Sequential changes to a nanobody against a bacterial N-acetyltransferase domain

The target was an N-acetyltransferase domain-containing protein from bacteria; enzymes of this family typically move an acetyl group from acetyl-coenzyme A to an acceptor molecule. The sequence used may be one domain of a longer protein.

Target sequence: MLKIRPEALTDIPAIHHVHSLAFGRVNEADLVDALRRVGTLTISLVAVQAQRVVGHIAFSPVTIVSDTAAVEAIGLASMAVLPDYQRQGIGSQLVQAGLATCGKTR

The site was a helical surface. Leu9, Ile12, Pro13 and Ala14 gave it a nonpolar part, while His16, His17, Asp30, Asp33, Arg36 and Arg37 supplied polar and charged groups. The binder was a nanobody that met this surface with its three CDR loops and framework Leu47, which packed on target Leu9 and Thr10. Binder residues are numbered sequentially along the chain, not by an antibody scheme.

Starting nanobody: QVQLVETGGGLVQAGGSLRLSCATSGFTFDGQYLGWYRQAPGKERELVASISYSGNPAYADSVKGRFTISRDNAKNTISLEMNSLKPDDTAVYYCNILYYYGTPGENWGQGTQVTVSS

Computed backbone of the complex, before any changes:
Amino acid sequence: MLKIRPEALTDIPAIHHVHSLAFGRVNEADLVDALRRVGTLTISLVAVQAQRVVGHIAFSPVTIVSDTAAVEAIGLASMAVLPDYQRQGIGSQLVQAGLATCGKTR
Amino acid sequence: QVQLVETGGGLVQAGGSLRLSCATSGFTFDGQYLGWYRQAPGKERELVASISYSGNPAYADSVKGRFTISRDNAKNTISLEMNSLKPDDTAVYYCNILYYYGTPGENWGQGTQVTVSS
């Protein structure tokens, strides 16, 4: 049964692992660690199945600049699902949970 | 074989500071997330700070802003600078590997006692 919840401190290496495997490189995984370090990892949710982190989604602040205004918003920083767990709707569930969390925390 | 040796604990008054050090051997230091754990009497051991292989730290809410973890890859050591200490910080402190499944390494050092008096 899939569970989506906020990250715990012990999840951090698993989150890095999930992004690294999904992207085949460490850049996105390192970005998530960096956002956490500087305090801009506004929303961080893990998808857990059988006590394993199989997916993750991160949101961070962004500023949208137009000709007439600058608007503060929350943007998707990175999302990943372990390759063996992809195409099973986990990514969609992470997005839905992330957007719901944005509504509650704004 | 993995070895972890914690030092730097002691008795300190509330509001004081301590710096813990952890000497490591028997594993590839540069590739690991490492963490500081603590265990108060009658409580389970808990992770309070971690640091990635590239030096990115993370903290439990209870210590954020007061504790600083760091790593020295040249010396295969990690440190924990503890400021604004509170009686609730009283515990035996341990360092260990933090594996990607969220579990600590199987081998624990003796730990170092931190006692914070009011």

All structures and contacts were modelled, and each ranking reflects a structure prediction model's own score for the interface, not a binding measurement. Each variant was compared with the working design, meaning the best one so far.

The first variant carried Tyr33Ser + Ser50Glu + Pro57Gly. Tyr33, in CDR1, packed on target Ile12, Pro13 and His16 and hydrogen-bonded to Asp33. In CDR2, Ser50 lightly touched Leu9 and Ile12, and Pro57 packed on Arg37. The variant scored far below the working design, which stayed unchanged. The model could not place it reliably, so no new contacts could be read. Loss of the aromatic ring at 33 may have contributed, but the three changes cannot be separated.

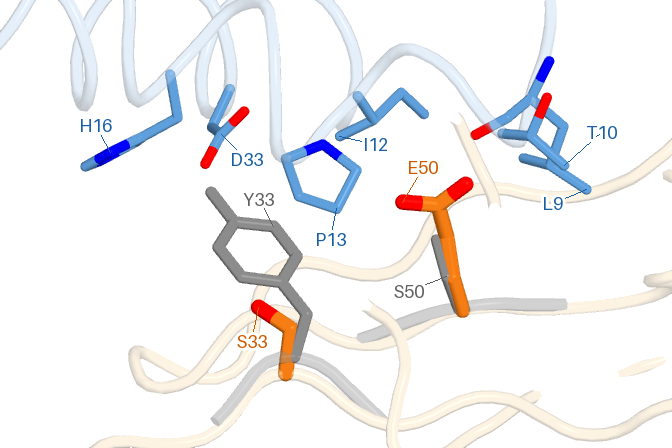
Tyr33Ser and Ser50Glu laid onto the earlier design's pose, with the old side chains in gray, the new ones in orange and target residues including Ile12, Pro13, His16 and Asp33 in blue. The close-ups each come from a single predicted structure, whose polar contacts are dashed; the description keeps to bonds found in a majority of the models.

The next variant combined Gly55Leu + Pro57Gln, both in CDR2. Gly55 had no steady contact with the target, while Pro57 packed on Arg37. This pair ranked worse and was not kept. Leu55 and Gln57 each made only slight contact with Arg37, and the unchanged Tyr53 lost its packing on His16 and its hydrogen bonds to His16 and Asp30. The weaker predicted interface is consistent with those losses, though neither change can be blamed alone.

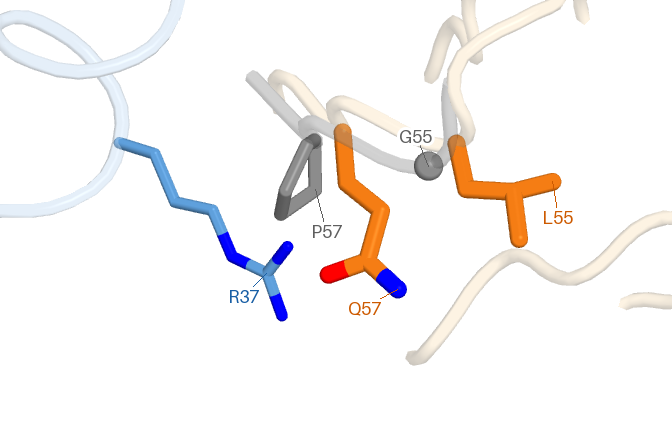
Pro57Gln and Gly55Leu beside target Arg37.

Leu98Val + Tyr99Val altered CDR3, where Leu98 packed on target Pro13 and Tyr99 brushed the same residue. The variant came out far behind in the prediction, and the working design was retained. Its pose was too uncertain to show what the valines touched, so the contacts do not explain the drop.

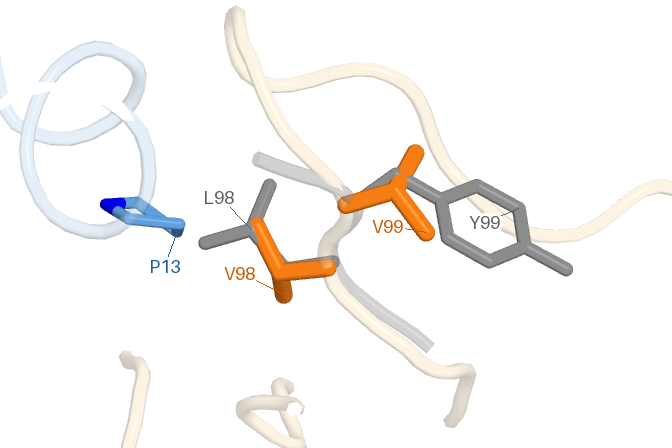
Leu98Val and Tyr99Val near target Pro13.

Tyr33Gln + Ala58Pro followed. Tyr33 still had its packing on Ile12, Pro13 and His16 and its hydrogen bond to Asp33; Ala58, in CDR2, grazed Leu9, Ile12 and Arg36. The variant ranked far worse, leaving the working design as it was, and gave no dependable binding pose. Glutamine is polar and lacks an aromatic ring, so it probably suited the nonpolar part of this pocket poorly, but Ala58Pro may also have contributed.

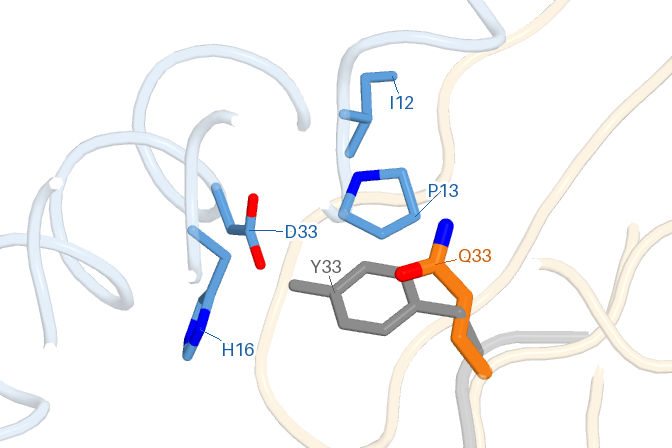
Tyr33Gln laid onto the earlier design's pose, with target Ile12, Pro13, His16 and Asp33.

Ser50Gly + Tyr53Phe changed two CDR2 positions. Ser50 made light contact with Leu9 and Ile12, whereas Tyr53 packed on His16 and hydrogen-bonded to His16 and Asp30. The score fell far below that of the working design, and neither change was carried forward. No trustworthy contacts were available for the new residues. Phenylalanine has no hydroxyl group for hydrogen bonding, which may have mattered, but the effect of Ser50Gly cannot be excluded.

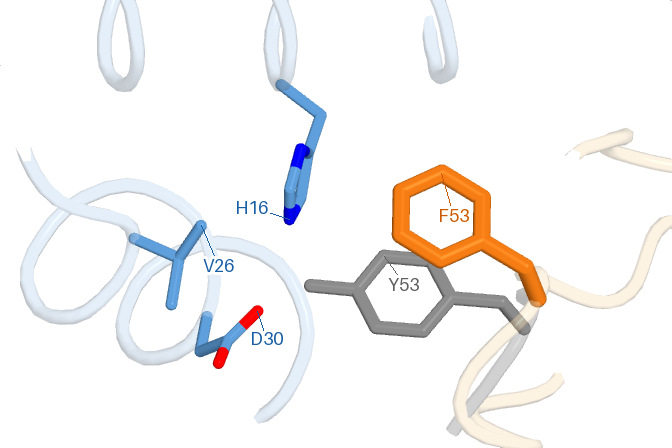
Tyr53Phe beside target His16, Val26 and Asp30.

Ser50Phe + Asn56Asp + Tyr59Glu also lay in CDR2. Ser50 and Tyr59 both touched Leu9 lightly, with Ser50 reaching Ile12 as well; Asn56 packed on Asp33 and Arg37 and hydrogen-bonded to Arg37. The trio came out far behind, and the working design stood. Its placement was unreliable. One possible factor is that Asp56 brought a negative charge close to Asp33, which carries the same charge.

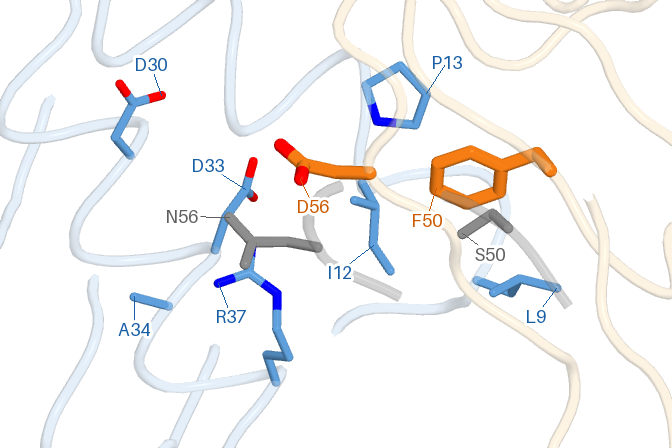
Asn56Asp and Ser50Phe, with target residues including Leu9, Ile12, Asp33 and Arg37.

Tyr33Phe + Leu98Ala was tried next. Tyr33 packed on Ile12, Pro13 and His16 and hydrogen-bonded to Asp33, while Leu98 packed on Pro13. The variant ranked far worse and was set aside without a reliable pose. Alanine offers less nonpolar surface than leucine, a plausible weakness against Pro13, although the pair does not show which change did the harm.

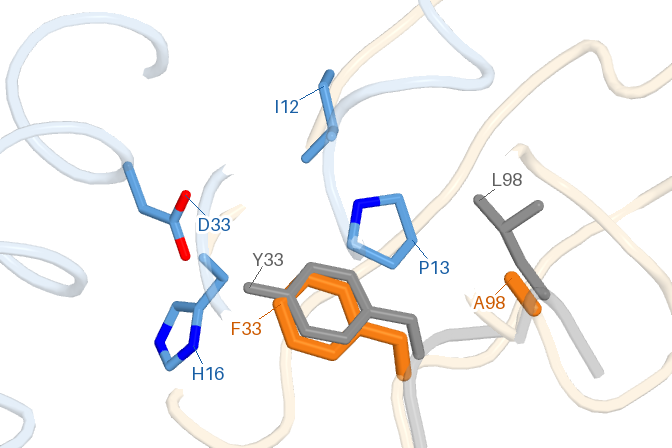
Tyr33Phe and Leu98Ala near target Ile12, Pro13, His16 and Asp33.

Tyr53His + Pro57Ala replaced a residue that packed on His16 and hydrogen-bonded to His16 and Asp30, together with one that packed on Arg37. It scored below the working design, which was kept. His53 still packed on His16 but made neither hydrogen bond, and Ala57 only skimmed Arg37. The smaller nonpolar surface of alanine may explain the reduced contact at 57.

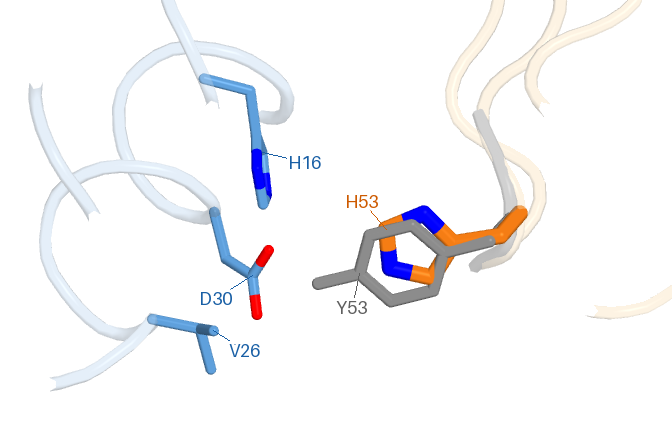
Tyr53His beside target His16, Val26 and Asp30.

Asp30Ser + Asn56Tyr came next. The binder's own Asp30, in CDR1, had no steady target contact; Asn56 packed on target Asp33 and Arg37 and hydrogen-bonded to Arg37. The variant ranked about level with the working design, so neither change was adopted. Tyr56 packed on Asp33, Ala34 and Arg37, but Tyr53 lost its hydrogen bond to target Asp30. The larger aromatic surface at 56 may have offset the lost hydrogen bonds.

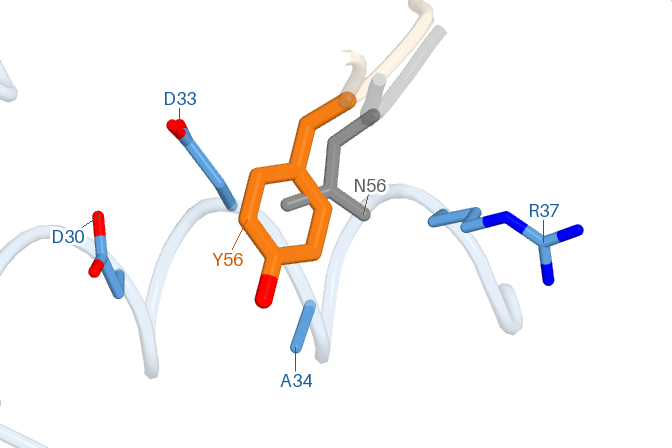
Asn56Tyr among target Asp30, Asp33, Ala34 and Arg37.

Ser52Gln + Asn56Arg + Tyr100Met spanned CDR2 and CDR3. Ser52 touched Asp33 slightly, and Asn56 packed on Asp33 and Arg37 with a hydrogen bond to Arg37. Tyr100 packed on Pro13, Ala14 and His17, and its backbone hydrogen-bonded to that of Ala14. The variant scored far lower, so the working design was unchanged. With no dependable pose, the cause stayed open; Arg56 would have placed a positive charge near Arg37, a likely source of repulsion.

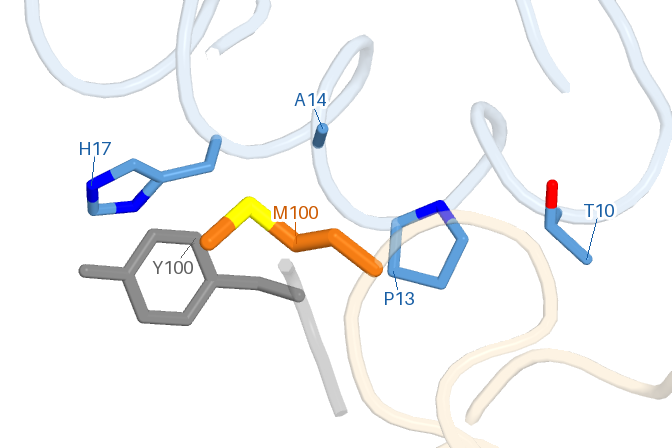
Tyr100Met laid onto the earlier design's pose, with target Thr10, Pro13, Ala14 and His17.

Leu98Val + Tyr99Pro returned to CDR3, where Leu98 packed on Pro13 and Tyr99 brushed it. This variant ranked better and became the working design, carrying Val98 and Pro99 forward. Val98 kept the packing on Pro13, and Pro99 lightly touched Thr10 and Pro13, even as Tyr53 lost its contacts with His16 and Asp30. Because the earlier Val98 variant differed only in having Val99, proline was clearly favored over valine at 99 in that setting. Its more rigid backbone may have helped the loop.

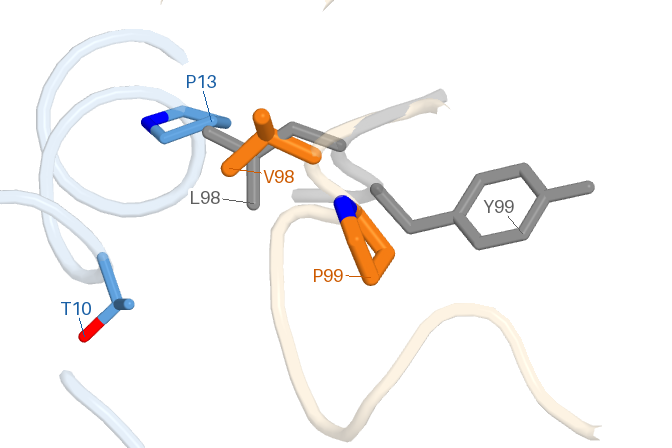
Leu98Val and Tyr99Pro near target Thr10 and Pro13.

On this new base, Tyr33Phe + Ser50Asp + Pro57Val were combined. Tyr33 packed on Ile12, Pro13 and His16 and hydrogen-bonded to Asp33, Ser50 lightly touched Leu9 and Ile12, and Pro57 packed on Arg37. The variant came out far behind and was dropped; its pose was not dependable. A charged Asp50 facing nonpolar Leu9 and Ile12 is a plausible problem, but not an isolated one.

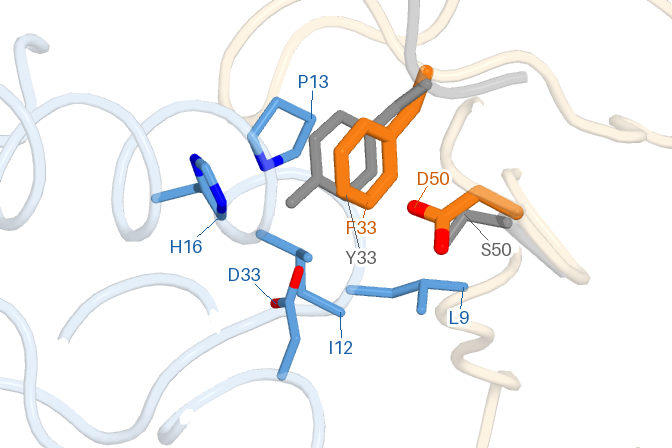
Tyr33Phe and Ser50Asp laid onto the earlier design's pose, with target residues including Leu9, Ile12, Pro13 and Asp33.

Tyr59Leu + Pro99Arg + Tyr100Pro were then introduced. Tyr59 grazed Leu9, Pro99 touched Thr10 and Pro13 lightly, and Tyr100 packed on Pro13, Ala14 and His17. The score was far below that of the working design, which remained in place. Leu59 still grazed Leu9 and Arg99 still touched Pro13, but Pro100 packed only on His17. Tyr101 gained packing on Ala14. Losing the broad aromatic side chain at 100 probably contributed.

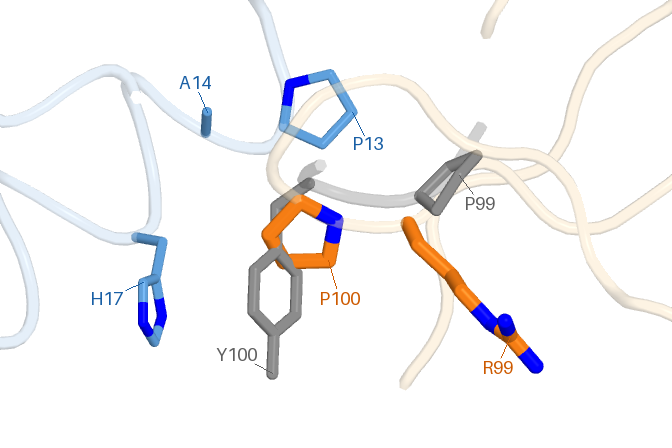
Tyr100Pro and Pro99Arg near target Pro13, Ala14 and His17.

Gly31Asp + Asn56Tyr paired a CDR1 residue without steady target contact with Asn56, which packed on Asp33 and hydrogen-bonded to Arg37. The variant ranked better, and both changes entered the working design. Asp31 still made no steady contact, while Tyr56 packed on Asp33, Ala34 and Arg37. The wider aromatic contact is a likely reason, though a contribution from Asp31 cannot be ruled out.

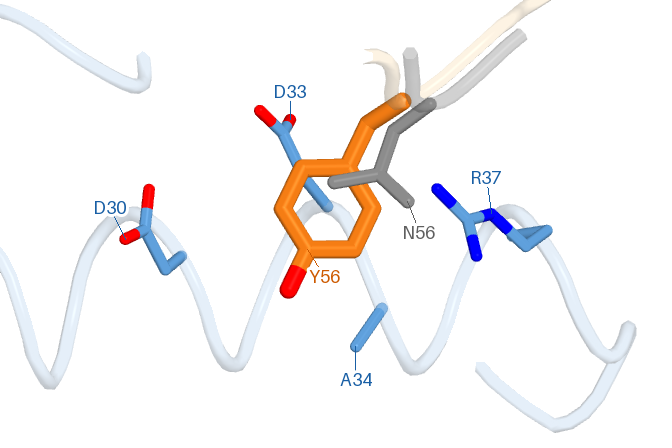
Asn56Tyr among target Asp30, Asp33, Ala34 and Arg37.

Leu34Met + Tyr56Asn + Val98Leu restored two starting residues. Leu34 had no steady target contact, Tyr56 packed on Asp33, Ala34 and Arg37, and Val98 packed on Pro13. The variant ranked worse, so Leu34, Tyr56 and Val98 stayed. Asn56 packed on Asp33 and regained the hydrogen bond to Arg37, Leu98 held Pro13, and Tyr53 recovered its packing and hydrogen bond with His16. Those gains did not make up the difference, perhaps because Asn56 offered less packing surface.

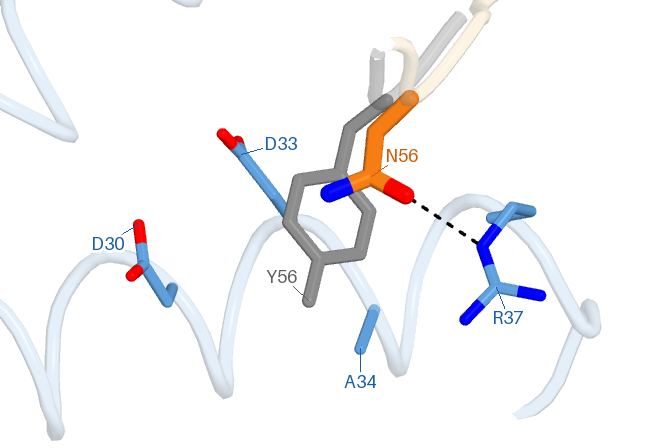
Tyr56Asn among target Asp30, Asp33, Ala34 and Arg37.

Gln32Glu + Tyr33Phe altered adjacent CDR1 positions. Gln32 had no steady target contact, while Tyr33 packed on Ile12, Pro13 and His16 and hydrogen-bonded to Asp33. The prediction put the variant roughly equal to the working design, which was left unchanged. Phe33 kept all the packing but lost the hydrogen bond, suggesting that the ring mattered more than the hydroxyl group.

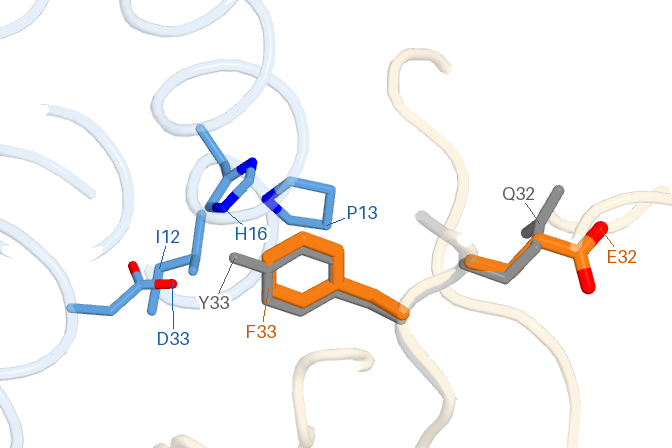
Tyr33Phe and Gln32Glu near target Ile12, Pro13, His16 and Asp33.

Tyr33Phe + Tyr53Pro + Tyr101Thr again replaced Tyr33, with its packing on Ile12, Pro13 and His16 and its hydrogen bond to Asp33. Neither Tyr53 nor Tyr101 had a steady target contact in the working design. The variant came out ahead, and all three changes were adopted. Phe33 kept its packing, Pro53 and Thr101 made no steady contact, and the unchanged Ser54 gained a hydrogen bond to Asp30. That new bond may have helped, but the changes cannot be credited separately.

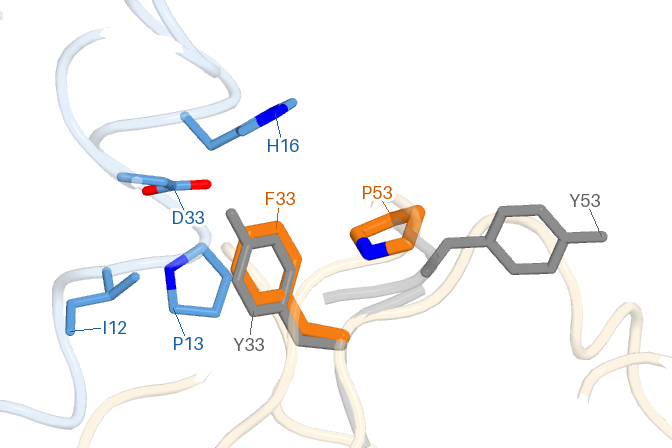
Tyr33Phe and Tyr53Pro, with target Ile12, Pro13, His16 and Asp33.

This last variant was the best design overall and ranked far better than the starting nanobody. It carried Gly31Asp, Tyr33Phe, Tyr53Pro, Asn56Tyr, Leu98Val, Tyr99Pro and Tyr101Thr.

Best design: QVQLVETGGGLVQAGGSLRLSCATSGFTFDDQFLGWYRQAPGKERELVASISPSGYPAYADSVKGRFTISRDNAKNTISLEMNSLKPDDTAVYYCNIVPYTGTPGENWGQGTQVTVSS

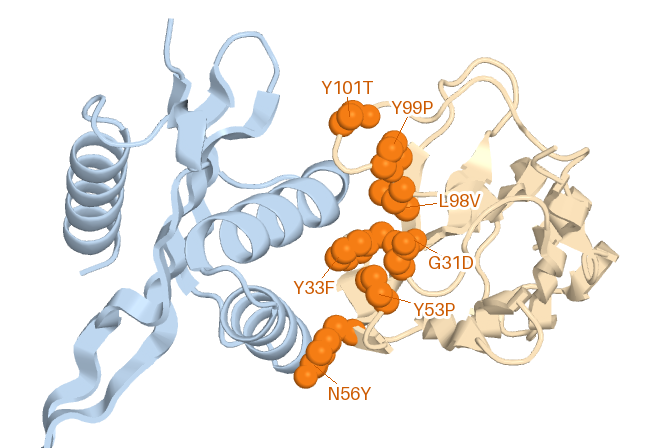
The whole final complex, with the target in pale blue, the binder in pale orange and the side chains that differ from the start shown as orange spheres.

The predictions favor an aromatic side chain at 33 against Ile12, Pro13 and His16; phenylalanine served as well as tyrosine in the later design, while serine and glutamine appeared only in variants that fell far behind. At 56, tyrosine is favored for its packing across Asp33, Ala34 and Arg37, although its benefit was never isolated. Position 98 calls for a nonpolar side chain against Pro13, with valine or leucine able to make that contact. Proline is preferred to valine at 99 when Val98 is present, and Tyr100 is best kept for Pro13, Ala14 and His17. Pro57 is also worth keeping on Arg37, since no variant that replaced it did better. Leu47 packed on Leu9 and Thr10 but was never varied. Tyr53 proved dispensable in the later design, where Ser54 could reach Asp30. The predictions advise against replacing Ser50, as every variant that did so fell far behind, and suggest caution with added charge at 50 or 56, though those changes always came with others.